The binder covered a mixed surface on its target, a hydrogenase maturation protease. Loops supplied a group of hydrophobic side chains, a tyrosine and several acidic residues, while neighbouring helices added further aromatic, aliphatic and polar groups. The binder, a 90-residue minibinder, met this surface with helix 1, helix 5 and the loop leading into helix 5. All structures and changes in binding described here were computed, and none was measured.

Target sequence: MIKVFGIGNILLGDDGIGVYVVDKIKNSKVSLKENIEFIVGETDFLYCINEIHKKDLVIIIDSTYLGKTCGSISVFNFKECNKFILKSKTSHEENLLDILIKEKPYINGYLLGIEIDKVEYSLNLSNNLFNKFEYICNDVLSIIENIINGGL

Starting binder sequence: MADLTPEERAEYLRFRDELREQAWALVGQLVAELIPEARDWTQEQLEASPYGRQFSDLLAAAEEEGERRGHLSPMLTIAQQFQALMAAAQ

Predicted complex (target, then binder):
Amino acid sequence: MIKVFGIGNILLGDDGIGVYVVDKIKNSKVSLKENIEFIVGETDFLYCINEIHKKDLVIIIDSTYLGKTCGSISVFNFKECNKFILKSKTSHEENLLDILIKEKPYINGYLLGIEIDKVEYSLNLSNNLFNKFEYICNDVLSIIENIINGGL
Amino acid sequence: MADLTPEERAEYLRFRDELREQAWALVGQLVAELIPEARDWTQEQLEASPYGRQFSDLLAAAEEEGERRGHLSPMLTIAQQFQALMAAAQ
């Protein structure tokens, strides 16, 4: 089973981008392979971990704040992420990947990091990110399809 | 899902409390857009206000459901519901 998790804090504007993208794709009935599940995880990492089983391939859709172009997507295999795990902004907040590596280290997967514009208390994406939302969703789908077909 | 160790449960509740605090900060900002005086309210005043009580009810219901199922982060639904309430007030 391929499990795609939308991760982020939707109370912090752009930080919620992974949640909004996965929620959009989940509700759009886009036809990929039947063995894919889209899960809106937000920040409930125990819920997400409990949904992950031994033979699953995991794809985490989350935000990044790396100084790249807003809306660009960085793709990291979980082996690569062992060196990038951090807390890009909030030092007190754990993320799903940190917990997954600790609790279920045999799980293979990818982190898709969507570069955000700003972090602020807001229920809305920034205008910059919102204007790119449809492109981002299409790019995420394209990347997932490439992963499924062994292109990465 | 309800099989959390005491340590896991403490961490989950600490995280939930942080999320509550962030949500109330956001609610305060949204209420202040309609009621400028709310910018100076204490947390107690905000929670006692009409909008604060409505949000508190949404949050409590969502958290009760989440505890029953072992899910503690239903913020997308709560946010959508509260935004609808705020939009109707304009």

At the start, binder helix 1 lay against the target's Tyr121 through Gln22, Ala25 and Leu26. On binder helix 5, Met75 and Leu76 made backbone hydrogen bonds to the target's Glu42, while Ala79 and Gln83 rested on its Leu123. Each step made one or two swaps in the current lead, meaning the best binder up to that point, and was compared with it.

The first step was Leu72Lys, at a binder loop residue whose backbone hydrogen-bonded to the target's Asp44. According to the prediction, the variant bound worse than the starting design, which stayed the lead. It could not be placed on the target reliably, so no contacts explained why a positive charge failed to help beside an aspartate.

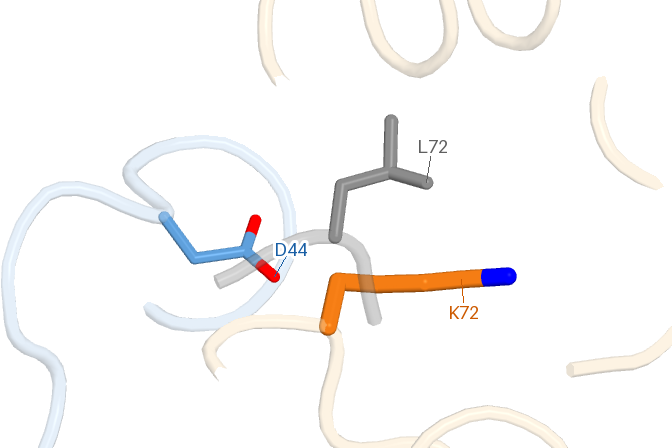
Leu72Lys near the target's Asp44, with the old side chain in gray, the new one in orange and the target's residues in blue. Dashes in these pictures mark polar contacts in a single prediction; the text follows the consensus of the predictions, so the two can differ.

Phe15Lys/Ala25Arg changed two helix 1 residues, which had touched the target's Thr43 and Tyr121 respectively. The predicted change in binding was an increase, and both swaps entered the current lead. Lys15 kept the Thr43 contact and formed a salt bridge with the target's Glu94, as did the binder's Arg14, while Arg25 both lay against Tyr121 and hydrogen-bonded to it. The added positive charge may have eased repulsion between the binder's Glu11 and the target's Glu94, but neither swap was tested alone.

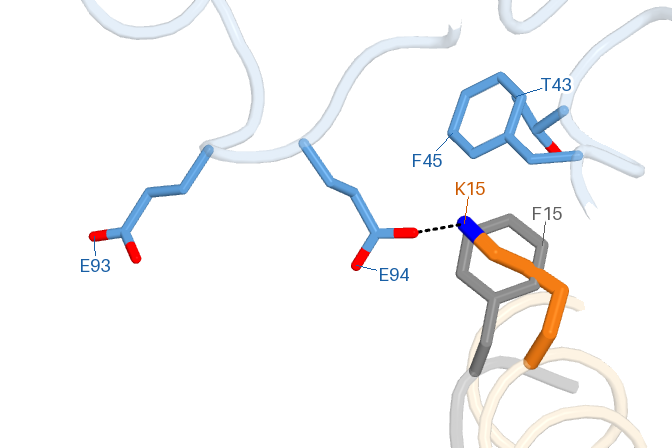
Phe15Lys with the target's Thr43, Phe45, Glu93 and Glu94.

Ala79Arg replaced a small helix 5 side chain that sat against the target's Leu123. With this swap, the predicted affinity fell steeply, and the lead was unchanged. No dependable pose emerged, but a long, charged side chain was probably a poor fit for a close hydrophobic contact.

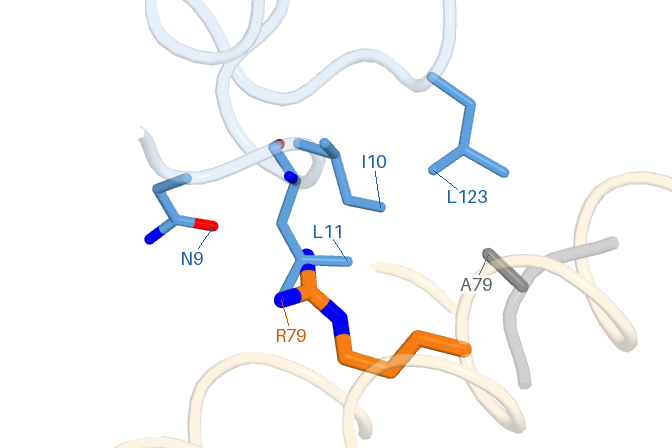
Ala79Arg, laid onto the earlier design's pose, with the target's Asn9, Ile10, Leu11 and Leu123.

In Leu19Phe/Leu76Arg, the first leucine had only grazed the target's Asn9, Leu11 and Thr43 from helix 1, while the second had rested on its Tyr20 and Asp23. All told, the variant was predicted to bind far more weakly and was set aside. Phe19 reached the target's Leu11 and Arg76 formed salt bridges with its Asp23 and Glu42, but the binder's Met75 lost contact with that leucine. The new charge pairs apparently did not make up for disturbed packing, though either swap could have been responsible.

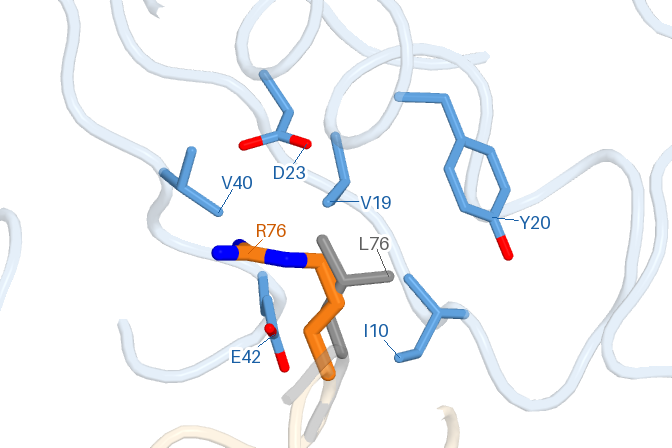
Leu76Arg with the target's Ile10, Val19, Tyr20, Asp23, Val40 and Glu42.

Glu8Gly/Leu72Ile altered a helix 1 glutamate that touched the target's Leu46, and the loop leucine that now met the target's Asp44 through packing as well as its backbone. After these swaps, the complex was expected to form less readily, so neither was kept. Ile72 preserved both Asp44 contacts, but Gly8 scarcely reached Leu46, and the binder's Lys15 came off the target's Thr43. Glycine may have loosened the helix, or the branched isoleucine may have strained the loop.

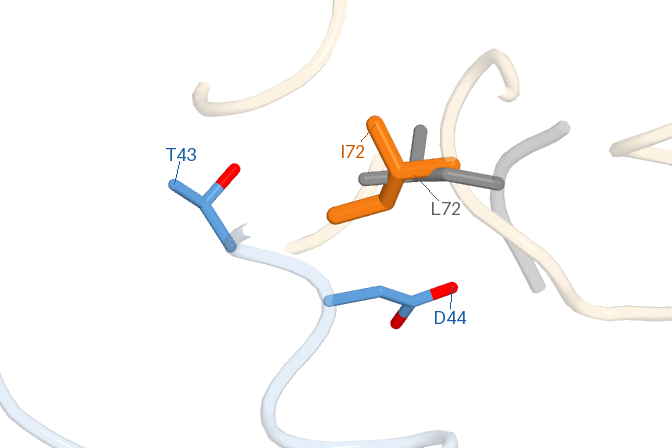
Leu72Ile beside the target's Thr43 and Asp44.

Gln83Arg lengthened a helix 5 side chain that lay on the target's Leu123. In predicted binding, the variant performed about like the current lead, which kept its glutamine. Arg83 held the same packing and added a hydrogen bond to the Leu123 backbone. Such a bond may gain little where water can serve as an alternative partner.

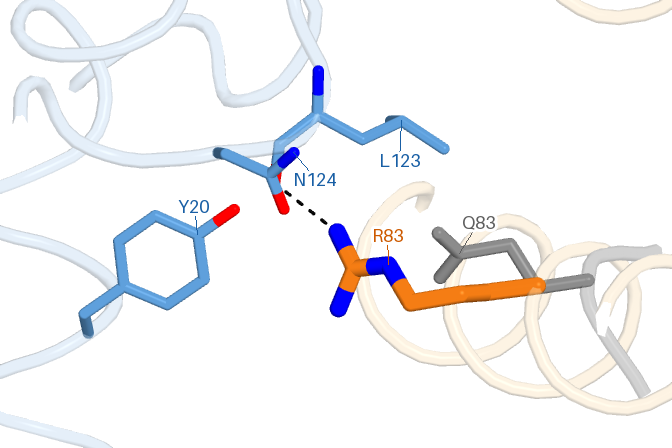
Gln83Arg with the target's Tyr20, Leu123 and Asn124.

Leu72Pro returned to the loop residue held against the target's Asp44. By the prediction, this variant bound worse than the current lead, and it was dropped. Pro72 hardly met Asp44 and the binder's Lys15 left the target's Thr43, although binder His71 and Gln83 gained contacts with target Asp44 and Asn124 respectively. Proline lacks an amide hydrogen and restricts the backbone, which plausibly cost the hydrogen bond at this position.

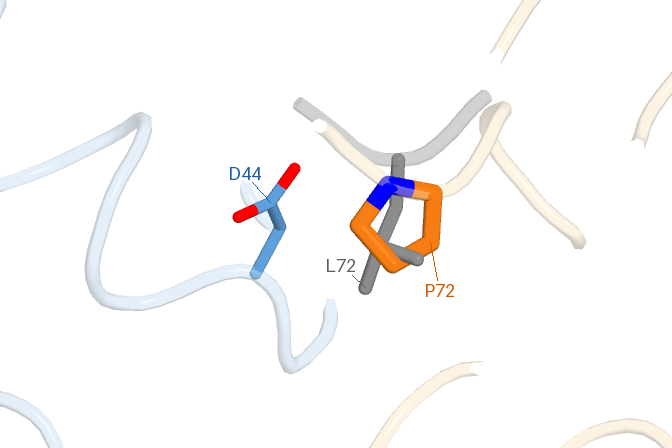
Leu72Pro beside the target's Asp44.

Glu8Ile put a hydrophobic residue where the glutamate had leaned on the target's Leu46. The computed change in binding was essentially none, and the lead stood. Ile8 settled against the target's Phe45, Ile99 and Glu103, and binder Met1 and Tyr12 reached target Asn50 and Asp44 respectively. Those gains may have been cancelled by the loss of the binder's Arg14 salt bridge and Leu72 packing.

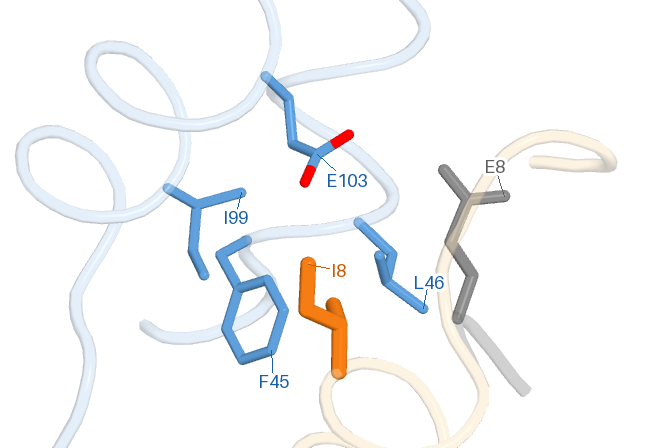
Glu8Ile, with the old binder laid onto the new pose, among the target's Phe45, Leu46, Ile99 and Glu103.

Ser73Pro changed a residue in the loop before helix 5 that only brushed the target's Glu42. With this swap, the modelled affinity rose, and the variant became the current lead. Pro73 had just as little contact, and the binder's Lys15 lost its packing against the target's Thr43, so contacts did not explain the gain. Proline may have stiffened the loop in a shape suited to binding.

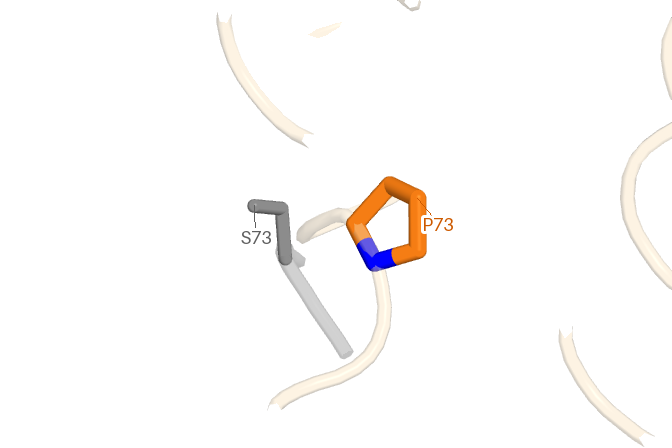
Ser73Pro, with no target residue close enough to be drawn.

Leu19Trp enlarged a helix 1 residue that made only glancing contact with the target's Leu11 and Thr43. Overall, the variant was predicted to bind much more weakly and was discarded. Trp19 found no stable partner, and the binder shifted. Its Pro74 moved onto the target's Val40 and Glu42, while its Glu8 and Arg14 lost the target's Leu46 and Glu94. The large ring probably could not be accommodated with helix 1 seated as before.

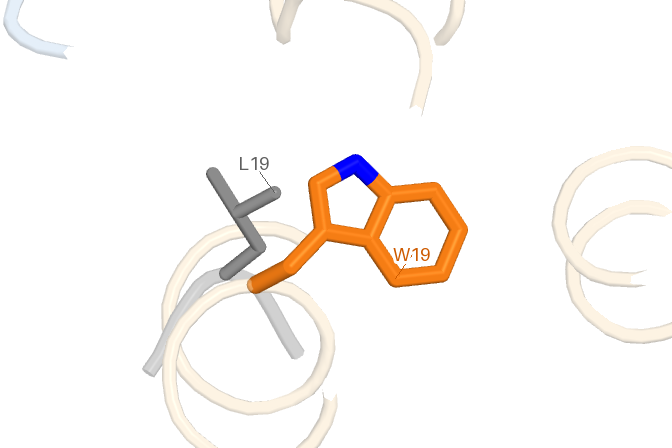
Leu19Trp, with the old binder laid onto the new pose and no target residue near enough to show.

Arg25Thr/Leu76Tyr replaced the arginine lying on the target's Tyr121 and the leucine lying on its Tyr20 and Asp23. After these swaps, the complex was predicted to form about as readily, and the lead remained. Thr25 still touched Tyr121, while Tyr76 kept the leucine's contacts, reached the target's Ile10 and Val19, and hydrogen-bonded to Asp23. Both swaps may have been tolerated, or a gain at one may have hidden a loss at the other.

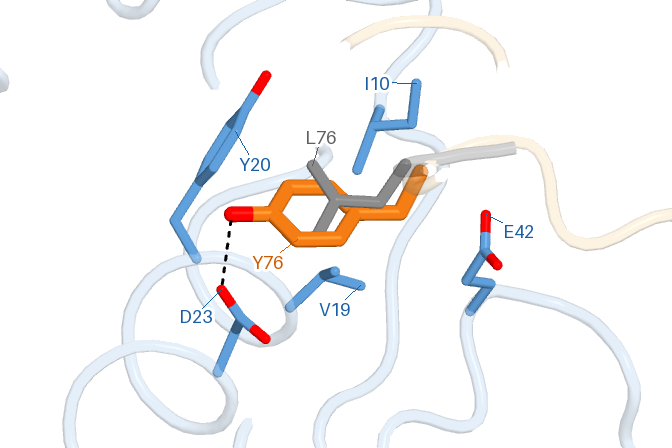
Leu76Tyr with the target's Ile10, Val19, Tyr20, Asp23 and Glu42.

Leu19Tyr/Leu72Phe put aromatic rings in place of one leucine skimming the target's Leu11 and Thr43 and another engaging its Asp44. The variant underperformed the current lead in computed binding and was not carried forward. Neither new residue held a lasting contact, and the binder shifted much as it had with Trp19, again losing the target's Leu46 and Glu94. That resemblance suggested position 19 as the source of the movement.

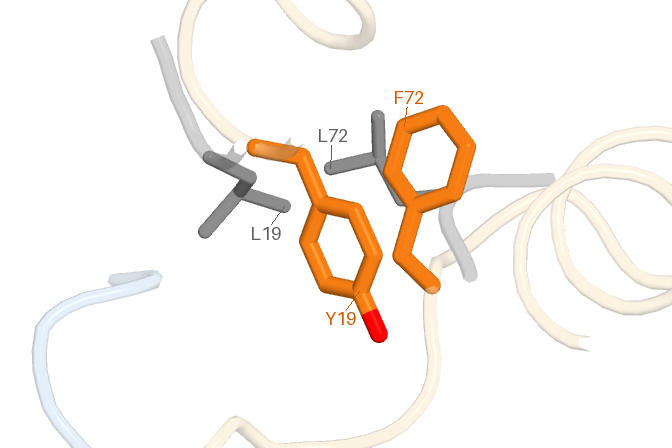
Leu19Tyr/Leu72Phe, with the old binder laid onto the new pose and no target residue within drawing range.

Leu72Phe was then made alone, at the same contact with the target's Asp44. The prediction had it binding worse than the current lead, so leucine stayed. Phe72 made only faint contact with Asp44, without the backbone hydrogen bond. Taken with the other swaps here, this suggested that the loop depended on leucine's particular shape as well as its hydrophobicity.

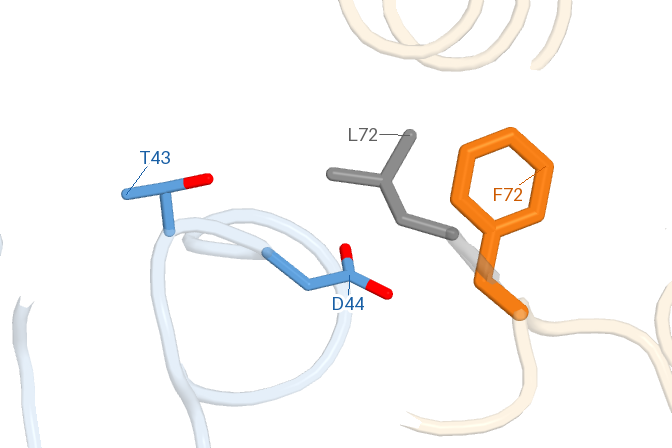
Leu72Phe beside the target's Thr43 and Asp44.

Leu26Arg changed a helix 1 residue nestled among the target's Leu11, Tyr121, Ser122 and Leu123. The predicted effect on binding was a decrease, and the swap was rejected. Of those partners, Arg26 retained only Leu123, while the binder's Ala79 lost that same residue and its Arg14 lost the salt bridge to the target's Glu94. This largely hydrophobic site probably suited a compact, uncharged side chain better.

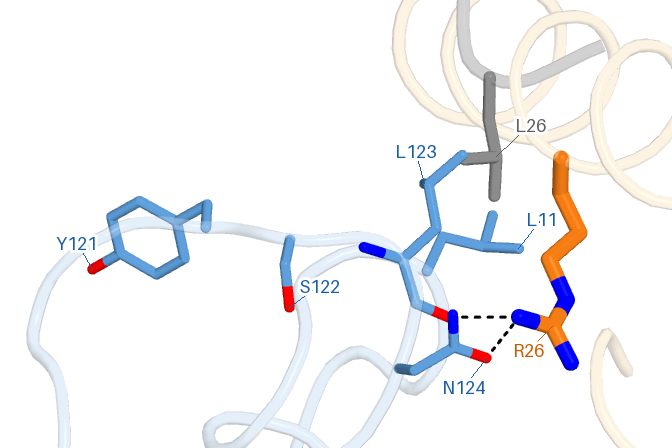
Leu26Arg with the target's Leu11, Tyr121, Ser122, Leu123 and Asn124.

Met75Ile/Gln83Phe altered helix 5, where the methionine had covered the target's Ile10 and Leu11 and the glutamine its Leu123. With this pair, the expected affinity fell sharply, leaving the lead as it was. Both new residues kept those partners, and Ile75 also pressed against the target's Glu42, but the binder's Leu72 lost both its contacts with the target's Asp44. Branching at position 75 may have displaced the adjoining loop, although a cost from Phe83 could not be excluded.

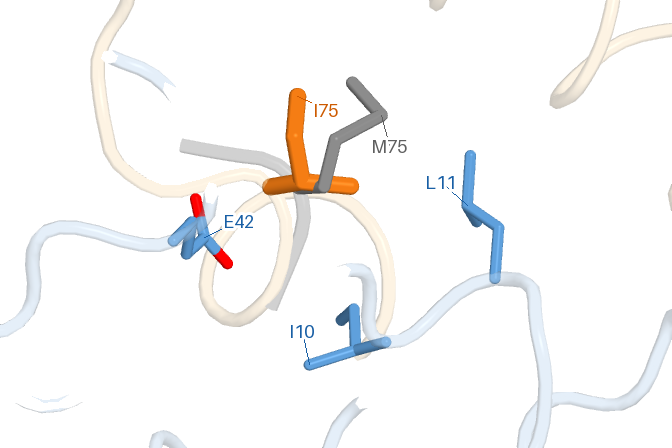
Met75Ile with the target's Ile10, Leu11 and Glu42.

Leu19Phe, on its own, replaced the leucine at the fringe of the target's Leu11 and Thr43. All told, the variant bound more weakly in the model and was not retained. Phe19 had no consistent contact, the pose moved, and binder Arg14 and Gln22 lost their bonds to target Glu94 and Asn9. An aromatic ring here again seemed to unseat helix 1. The larger loss with Leu19Phe/Leu76Arg hinted at an extra cost from Arg76, though that pair was made before Pro73 entered the lead.

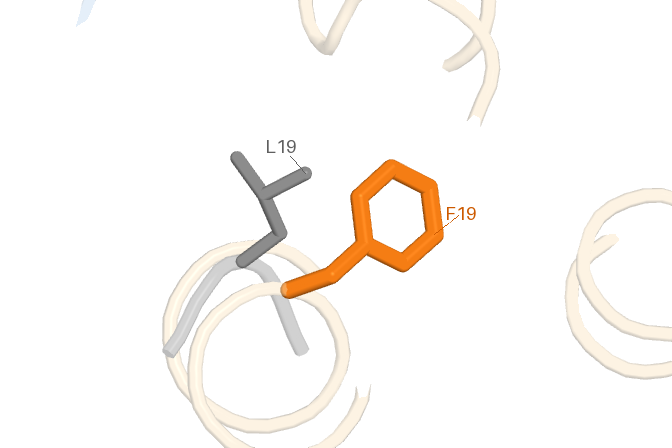
Leu19Phe, with the old binder laid onto the new pose and no target residue close enough to appear.

Ala79Thr modestly enlarged the helix 5 residue facing the target's Leu123. Upon this swap, the complex was predicted to form more readily, and the variant became the current lead. Thr79 touched the target's Ile10 as well as Leu123, and the binder's Lys15 gained a hydrogen bond to the backbone of the target's Thr43. Threonine probably filled a small gap that alanine left open and that could not house arginine.

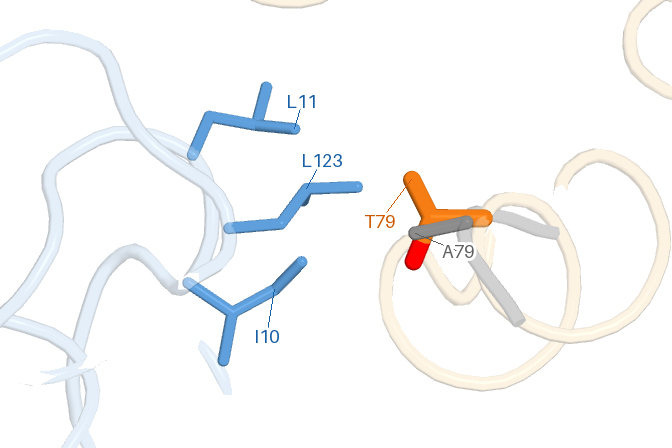
Ala79Thr with the target's Ile10, Leu11 and Leu123.

The best design of the series carried Phe15Lys/Ala25Arg/Ser73Pro/Ala79Thr. It was predicted to bind far better than the start, and its interface was modelled with confidence.

Final binder sequence: MADLTPEERAEYLRKRDELREQAWRLVGQLVAELIPEARDWTQEQLEASPYGRQFSDLLAAAEEEGERRGHLPPMLTITQQFQALMAAAQ

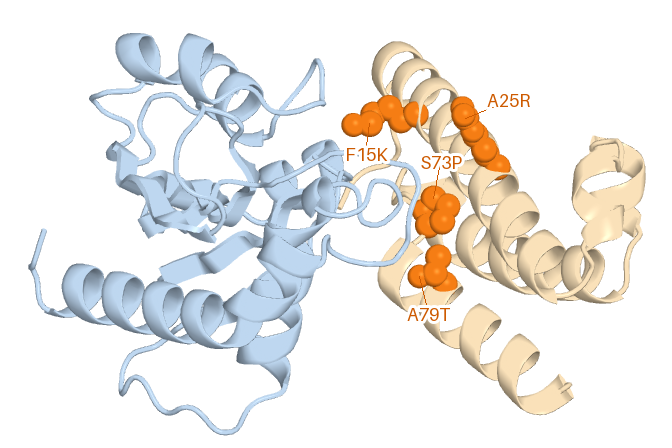
The whole final complex, with the target in pale blue, the binder in pale orange and the side chains that differ from the start as orange spheres.

The predictions favored a binder that covered the target's Ile10, Leu11 and Leu123 with closely fitting, uncharged side chains: leucine at 26, threonine at 79 and, on the evidence of one paired swap, methionine at 75. Along the target's Glu42 to Asp44, they favored backbone hydrogen bonds from binder positions 72, 75 and 76, with leucine at 72, proline at 73 and leucine, or perhaps tyrosine, at 76. On helix 1 they preferred Lys15 and Arg25 as a pair, with the binder's Arg14 and Lys15 facing the target's Glu94 and its Gln22 and Arg25 against the target's Tyr121. Isoleucine at binder position 8 and arginine at 83 were tolerated without benefit.

The predictions disfavored aromatic rings at binder position 19, every tested replacement of Leu72, and arginine at 26, 79 and probably 76. Despite the acidic residues on this surface, positive charge appeared to suit the area around the target's Glu94 much better than the places where a small or aliphatic binder side chain already fitted.